# Minibinder variants against a Parcubacteria DUF458 protein

The starting design is a helical, 74-residue minibinder against a DUF458 domain-containing protein from the Parcubacteria group.

Target sequence: MSNGVSSDKIFHSTTHGNLSLTEVISEIHRYTQHHKNSRYEISIGTDSQAYGKTHANFVTAIVVRRIGNGAIYFWTRRSQRFYNLQHRIQLETMLSITLAQECRSTIREKLGDEILWDGVIEIHLDIGGAGQTRDFLDVMTGMVRAYQMVPVIKPDSYGAFAVADKHT

Starting design: DIRERALEFFRSGSEDTEEGIRLLKEAKKEVADTDPELEELLERILEIADEQESAIERWIYIRGAVGLLAILLQ

Computed backbone of the complex, before any changes:
């Protein structure tokens, strides 16, 4: 605790070792500046894997796609307790929205109010399959929309573990 | 009705984090004798709220938690 950064997440990447969020944003900016005329999309999603009945590892990934030309990505992990499947999915949704808001704030602070890409953050949710009620879908997607983000559900959503597992 | 208040809180976009916490605490008290599993979930939710590091994180978490509460009280 001596560094006083209880809010600092540690991000992993394929090429840059461990990064702070500010360093992640700098790398994203650099990525978009290399090909200024390309279109870019930012997606954020969280998956979890239970270990036991009450704990899960949550992985939140940031994916920046250069449309038609590949992607870069970063991820962070947190272990925490959950009660049931709906609560796990709600935690996943909250972790994704929180990181997206942190990204917006960091971009505004470091790079100004003019956003580097097309400006829409997608939040990928592991819902839309069997087992979810319409009310649950509406609450989760409504939460995403309330922060002016775009919810993406199955089958179009992709999992944060696919990103993280590729590099663990 | 706590469920209706939870839906109104969730939909309103109010940043009154303390009202969200009050709704969760009221729900926990209301179900304490009748649904111990829901009481435990609400206690866990309140613990996690205290662990959030910023006002923005707390608000996002609390708003989503109140939305979940409305589902669980159906």
């Amino acid at each position: 605790m001596s560094n006083g950064v209880s809010s600092d997440k540690i991000f992993h990447s394929t090429t840059h070792g461990n990064l702070s969020l500010t360093e992640v944003i700098s790398e994203i900016h650099r990525y978009t500046q290399h090909h200024k005329n390309s279109r870019y999309e930012i997606s954020i999603g969280t998956d979890s894997q239970a270990y036991g009945k009450t704990h899960a590892n949550f992985v939140t990934a940031i994916v920046v796609r250069r449309i038609g030309n590949g992607a870069i990505y970063f991820w962070t992990r947190r272990s925490q307790r959950f009660y049931n499947l709906q609560h796990r999915i709600q935690l996943e949704t909250m972790l994704s929205i929180t990181l997206a808001q942190e990204c917006r704030s960091t971009i505004r602070e470091k790079l100004g109010d003019e956003i580097l890409w097309d400006g829409v953050i997608e939040i990928h949710l592991d819902i839309g399959g069997a087992g979810q009620t319409r009310d649950f879908l509406d609450v989760m997607t409504g939460m995403v929309r309330a922060y002016q983000m775009v919810p993406v559900i199955k089958p179009d959503s992709y999992g944060a573990f696919a990103v993280a597992d590729k590099h663990t | 009705d706590i469920r209706e208040r939870a839906l109104e809180f969730f939909r309103s976009g109010s940043e009154d984090t303390e009202e969200g916490i009050r709704l969760l605490k009221e729900a926990k008290k209301e179900v304490a004798d009748t649904d111990p599993e829901l009481e435990e979930l609400l206690e866990r939710i309140l613990e996690i709220a205290d662990e959030q590091e910023s006002a923005i994180e707390r608000w996002i978490y609390i708003r989503g938690a109140v939305g979940l509460l409305a589902i669980l009280l159906q």

All structures and binding outcomes here are a model's predictions, not measurements.

The binder sits mainly on its fourth helix. There I60 lies against target M94, I97 and Y147, Y61 against target L91, L68 against target Q90, and I71 against target F136 and V139. From the third helix, L41 meets target Y83, I45 and I48 meet target H87, and R44 lies near target R81. The first helix sets F10 against target V139 and M143. Each variant is made from, and compared with, the best design so far, called the working design.

## 1. L41M

L41M appears to improve predicted binding greatly. Leucine and methionine both rest against target Y83, so the contacts do not explain the gain, although the flexible, unbranched methionine may fit the ring better. M41 enters the working design.

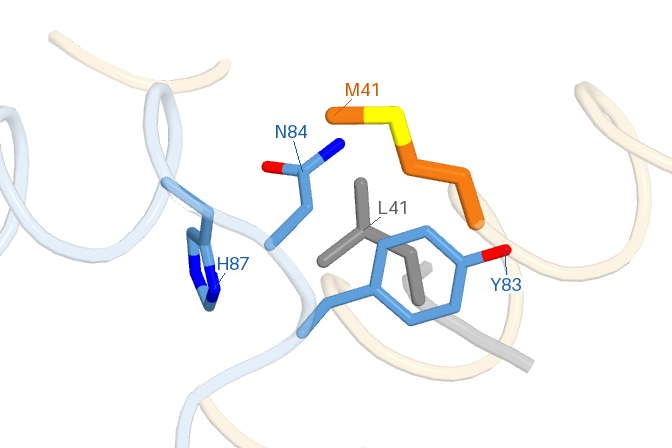
L41M, with the old side chain in gray, the new one in orange, and target Y83, N84 and H87 in blue. The close-ups each come from a single predicted structure, whose polar contacts are dashed; a bond that most other predictions lack is treated as absent in the text.

## 2. F10I

Taken alone, F10I may well bind less tightly than the working design, as modelled. Phenylalanine presses on target V139 and M143, whereas isoleucine only grazes them and A146. Binder R63 gains contact with target Y147, but that apparently cannot make up for the shorter reach. F10 stays.

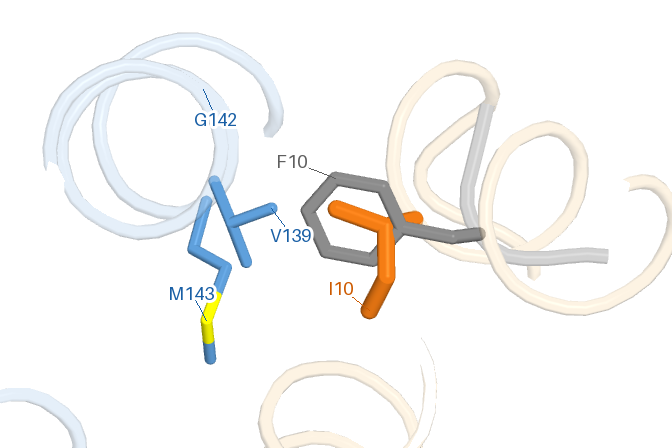
F10I beside target V139, G142 and M143.

## 3. R63L

After R63L, the binder is predicted to bind tighter. Neither side chain does more than brush target A146 and Y147. Elsewhere, like-charge pairings disappear between binder R44 and target R81, and between binder E57 and target E102, so the benefit may be indirect. L63 is carried forward.

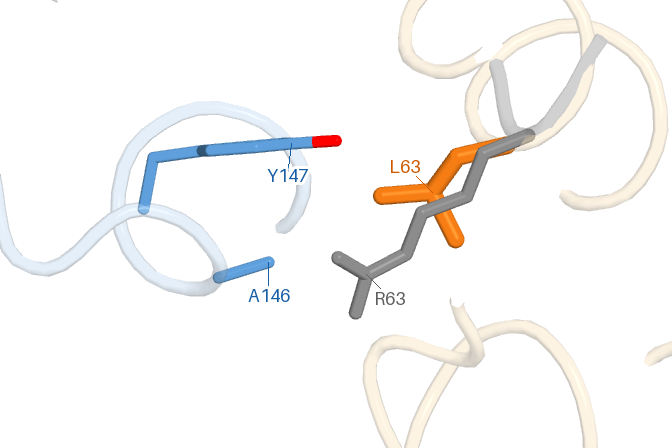
R63L near target A146 and Y147.

## 4. G64S

The predicted effect of G64S on binding is a large reduction. Glycine lies in light contact with target Q90, V139 and M143. Serine hydrogen-bonds to Q90 and presses on it and M143, while binder F10 loses target G142. Even a small side chain may crowd this close approach of helices, outweighing the new bond. G64 stays.

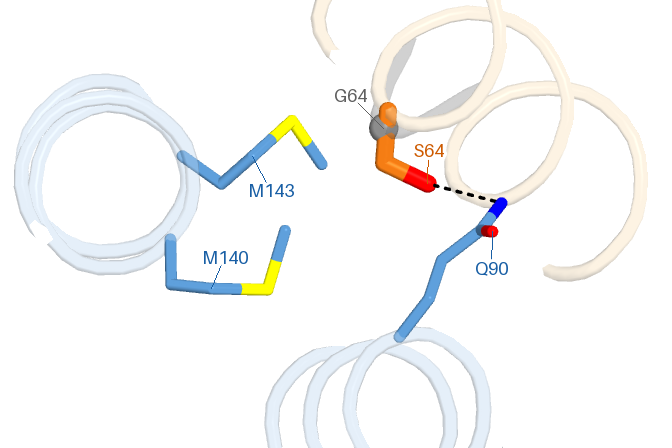
G64S with target Q90, M140 and M143.

## 5. Y61F

Y61F appears to impair predicted binding severely. Tyrosine hydrogen-bonds to target H87 and nestles against H87, Q90 and L91. Phenylalanine lacks only the hydroxyl, which suggests that the bond matters, but the variant cannot be placed reliably enough to show new contacts. Y61 is retained.

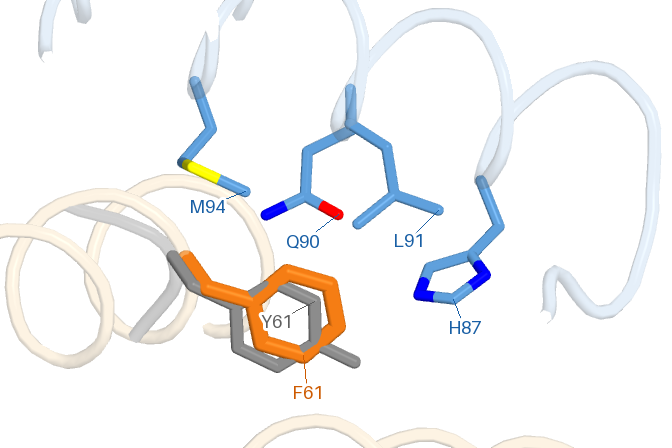
Y61F laid onto the earlier design's pose, with target H87, Q90, L91 and M94.

## 6. F10V

On its own, F10V is expected to bind far less tightly than the working design. The ring's packing against target V139, G142 and M143 gives way to glancing contacts, and binder I60 loses target Y147 amid other shifts. Like isoleucine, valine seems too short to cover this patch. F10 stays.

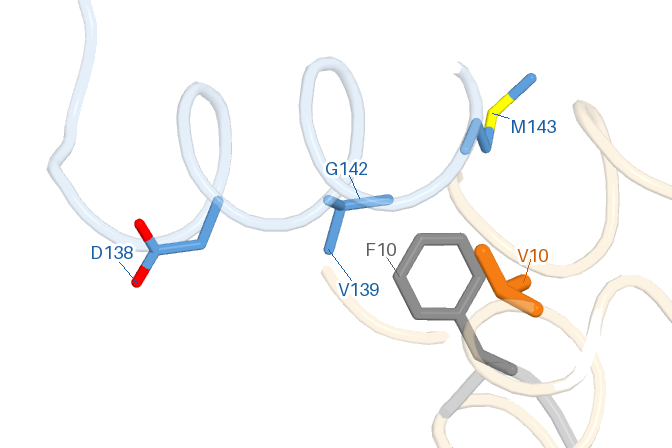
F10V facing target D138, V139, G142 and M143.

## 7. I60D/G67I

After I60D/G67I, the modelled binder likely binds much more loosely. I60 occupies a largely nonpolar patch formed by target M94, I97, T98 and Y147, while G67 just reaches target V139. The variant has no dependable binding geometry. Burying a charge at 60 or adding bulk at 67 could each be responsible, and neither mutation is kept.

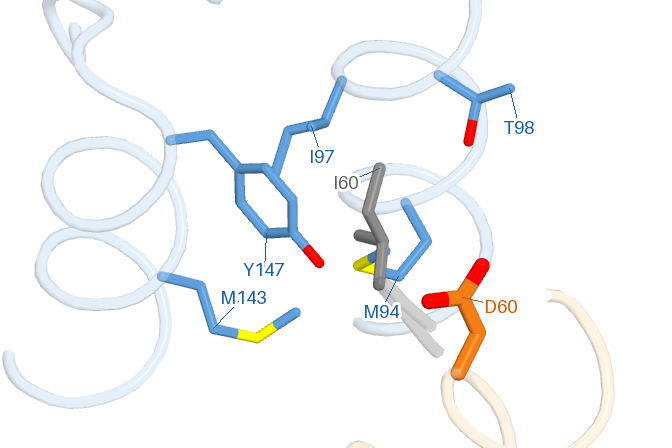
I60D among target M94, I97, T98, M143 and Y147.

## 8. Y61M

Judged against the working design, the computed effect of Y61M is a large loss of binding. Where the variant sits is uncertain. Methionine is hydrophobic, but offers neither the ring that lies on target Q90 and L91 nor a hydroxyl for target H87. The tyrosine remains.

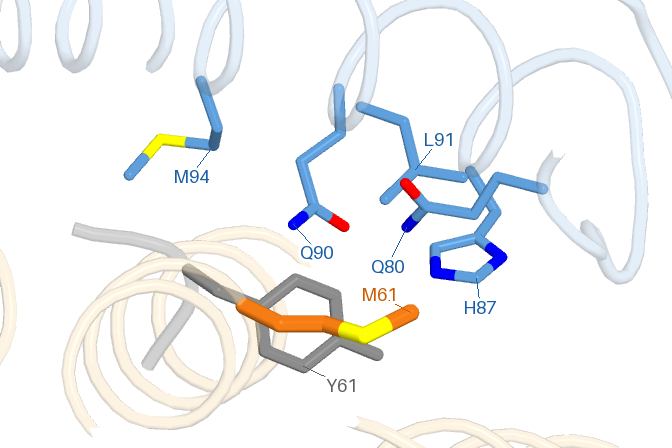
Y61M with target Q80, H87, Q90, L91 and M94.

## 9. E47Y/A65V

E47Y/A65V appears to weaken predicted binding sharply. E47 forms a salt bridge with target R81, and A65 skims target Q90. Tyrosine removes the charge and valine may crowd the interface, but the two effects cannot be separated, and no trustworthy complex emerges. Both mutations are dropped.

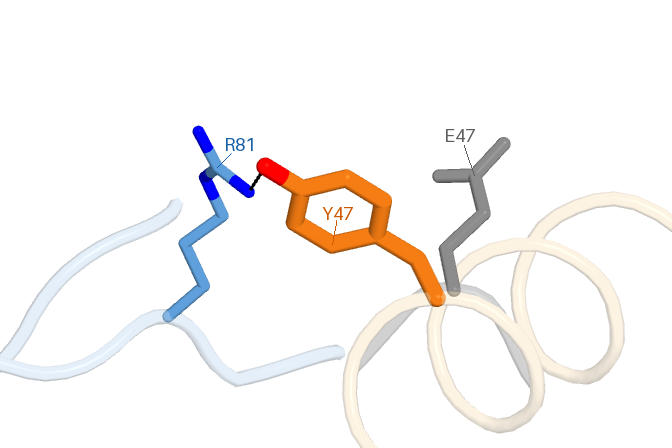
E47Y next to target R81.

## 10. E51D

Taken alone, E51D is predicted to bind far less tightly than the working design. Aspartate keeps glutamate's salt bridge with target R81, and binder W59 gains contact with target Y147, so the contacts leave the loss unexplained. The shorter side chain might hold the bridge under strain. E51 stays.

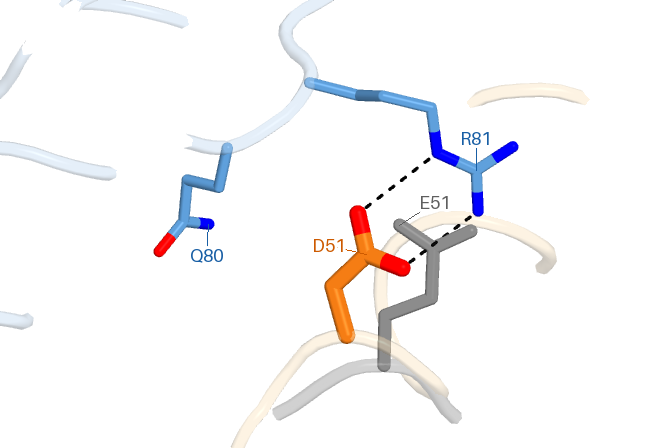
E51D beside target Q80 and R81.

## 11. I48D

After I48D, the binder is expected to bind much more loosely. Isoleucine lies against target R81, F82 and H87, and the aspartate variant cannot be positioned with confidence. Despite the nearby arginine, this site seems to need nonpolar packing, and a carboxylate is costly to strip of water. I48 is retained.

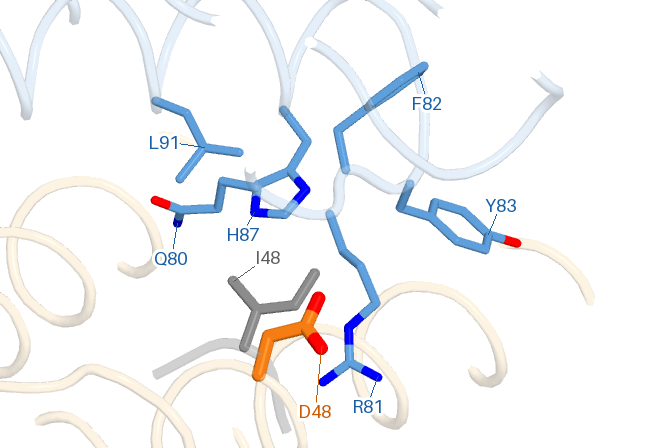
I48D with target R81, F82, H87 and their neighbours.

## 12. R44V

The predicted effect of R44V on binding is an improvement. Both side chains contact target Y83, but valine removes a positive charge from the vicinity of target R81 and may let the third helix settle differently. Binder E37 gains a backbone hydrogen bond to target Y83, M41 reaches target N84, and I45 meets target H87, although I48 loses target F82 and H87. V44 joins the working design.

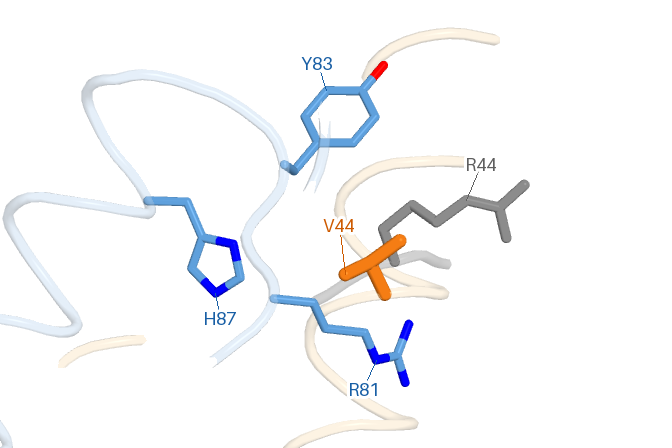
R44V near target R81, Y83 and H87.

## 13. I71N

I71N appears to impair modelled binding greatly. Isoleucine spans target D135, F136 and V139, whereas asparagine keeps only D135. A polar amide of similar size probably cannot replace the hydrophobic contact with F136 and V139. I71 stays.

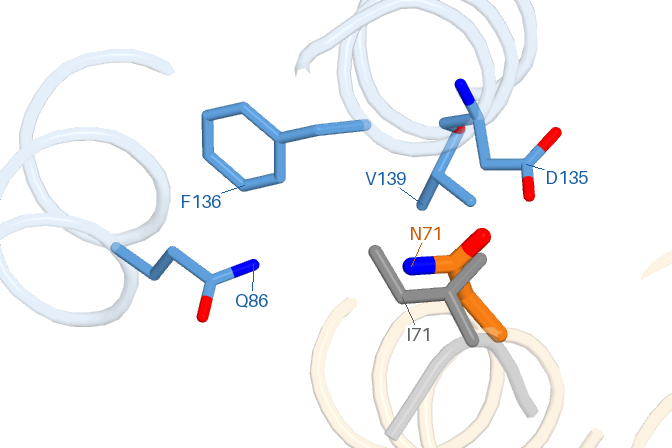
I71N with target Q86, D135, F136 and V139.

## 14. Q52W/S54M

The Q52W/S54M variant may well bind more tightly than the working design, as modelled. Both positions lie in the loop before the fourth helix. Q52 hardly reaches target R78 and M94, while W52 spreads across target R78, Q80, L91 and M94. S54 has no stable partner, and M54 only brushes target E102. The added packing plausibly helps, but neither mutation is tested alone, so the gain belongs to the pair. Both are carried forward.

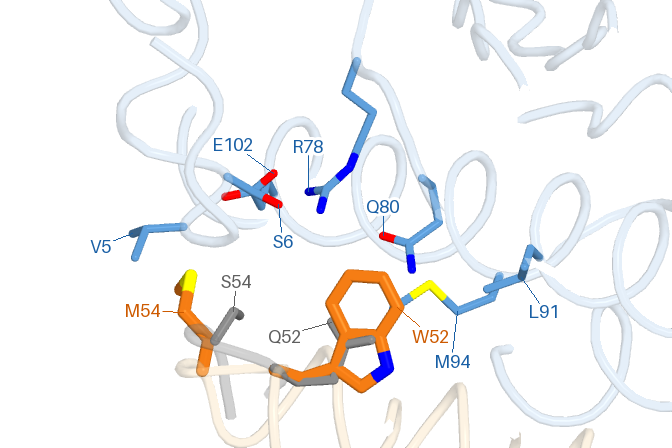
Q52W/S54M with target residues including R78, Q80, L91, M94 and E102.

## 15. I48F

After I48F, the binder is predicted to bind more loosely. Isoleucine now rests on target R81, and phenylalanine adds target Q80, H87 and L91. However, binder E47 loses its salt bridge with target R81, I45 leaves target H87, and E37 no longer packs against target Y83. The larger ring seems to gain contacts at its neighbours' expense. I48 stays.

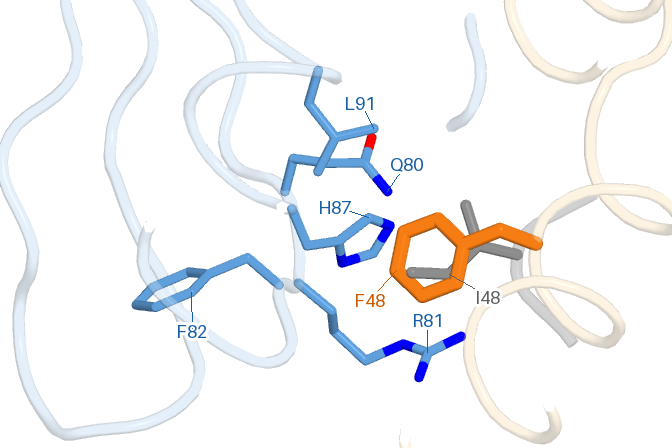
I48F among target Q80, R81, F82, H87 and L91.

## 16. Y61N

The computed effect of Y61N on binding is a large reduction. Asparagine keeps the backbone hydrogen bond with target Q90 and adds a side-chain one, but gives up the bond to target H87 and the packing against target Q90, L91 and M94. As with phenylalanine and methionine, supplying only part of tyrosine's chemistry seems insufficient. Y61 is kept.

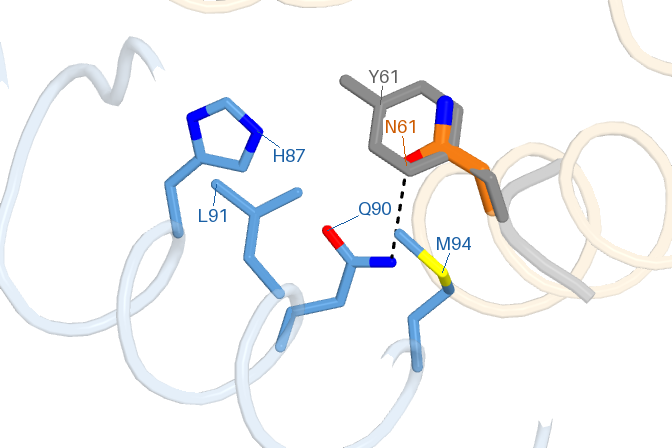
Y61N facing target H87, Q90, L91 and M94.

## 17. W52Q/G64S

W52Q/G64S appears to weaken predicted binding greatly. Glutamine gives up tryptophan's hold on target R78, Q80, L91 and M94. Serine again hydrogen-bonds to target Q90, while binder Y61 loses its packing there. G64S alone is very damaging in variant 4, so the share due to W52Q is unknown. Neither mutation is adopted.

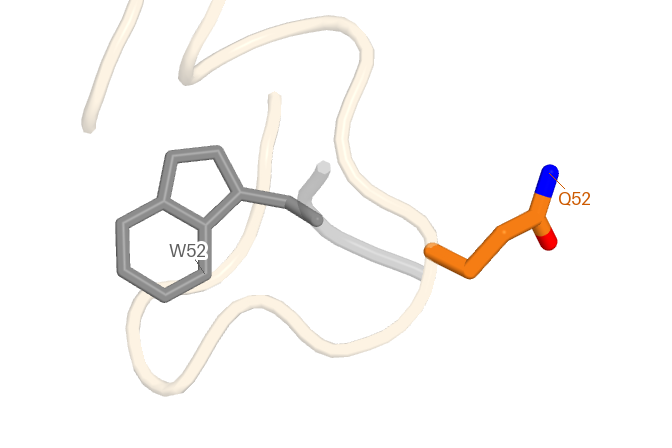
W52Q, with the old binder laid onto the new pose and no target residue close enough to draw.

## The best design and what the target favors

The best design is variant 14, which carries L41M/R44V/Q52W/S54M/R63L. It is predicted to bind far better than the start, and its interface is modelled with confidence.

Final design: DIRERALEFFRSGSEDTEEGIRLLKEAKKEVADTDPELEEMLEVILEIADEWEMAIERWIYILGAVGLLAILLQ

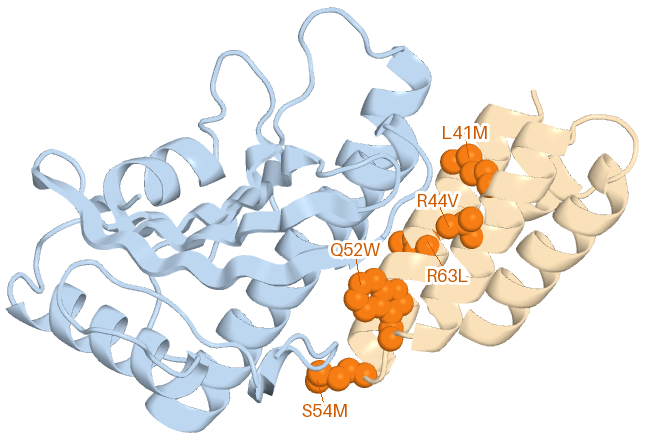
The whole final complex, with the target in pale blue, the binder in pale orange, and side chains that differ from the start as orange spheres.

The predictions favor a largely hydrophobic face laid across the target's helices. On the binder, that means tyrosine at 61, with a hydroxyl for target H87 and a ring for Q90, L91 and M94. It also means phenylalanine at 10 for target V139, G142 and M143, and isoleucine at 71 for target F136 and V139. Leucine is preferred to arginine at 63, beside target Y147. Binder I60 looks central too, though it is changed only in a pair.

Along the third helix, the predictions favor methionine at 41 and valine at 44 against target Y83. Target R81 is best met by a medium-sized aliphatic residue at 48, flanked by glutamates at 51 and, less certainly, 47. In the adjoining binder loop, W52 and M54 are favored together.

The predictions argue against shortening binder F10 or E51, replacing Y61, placing polar groups at 48 or 71, or enlarging I48. Position 64 is best left as glycine, since serine is predicted to weaken binding greatly even while adding a hydrogen bond.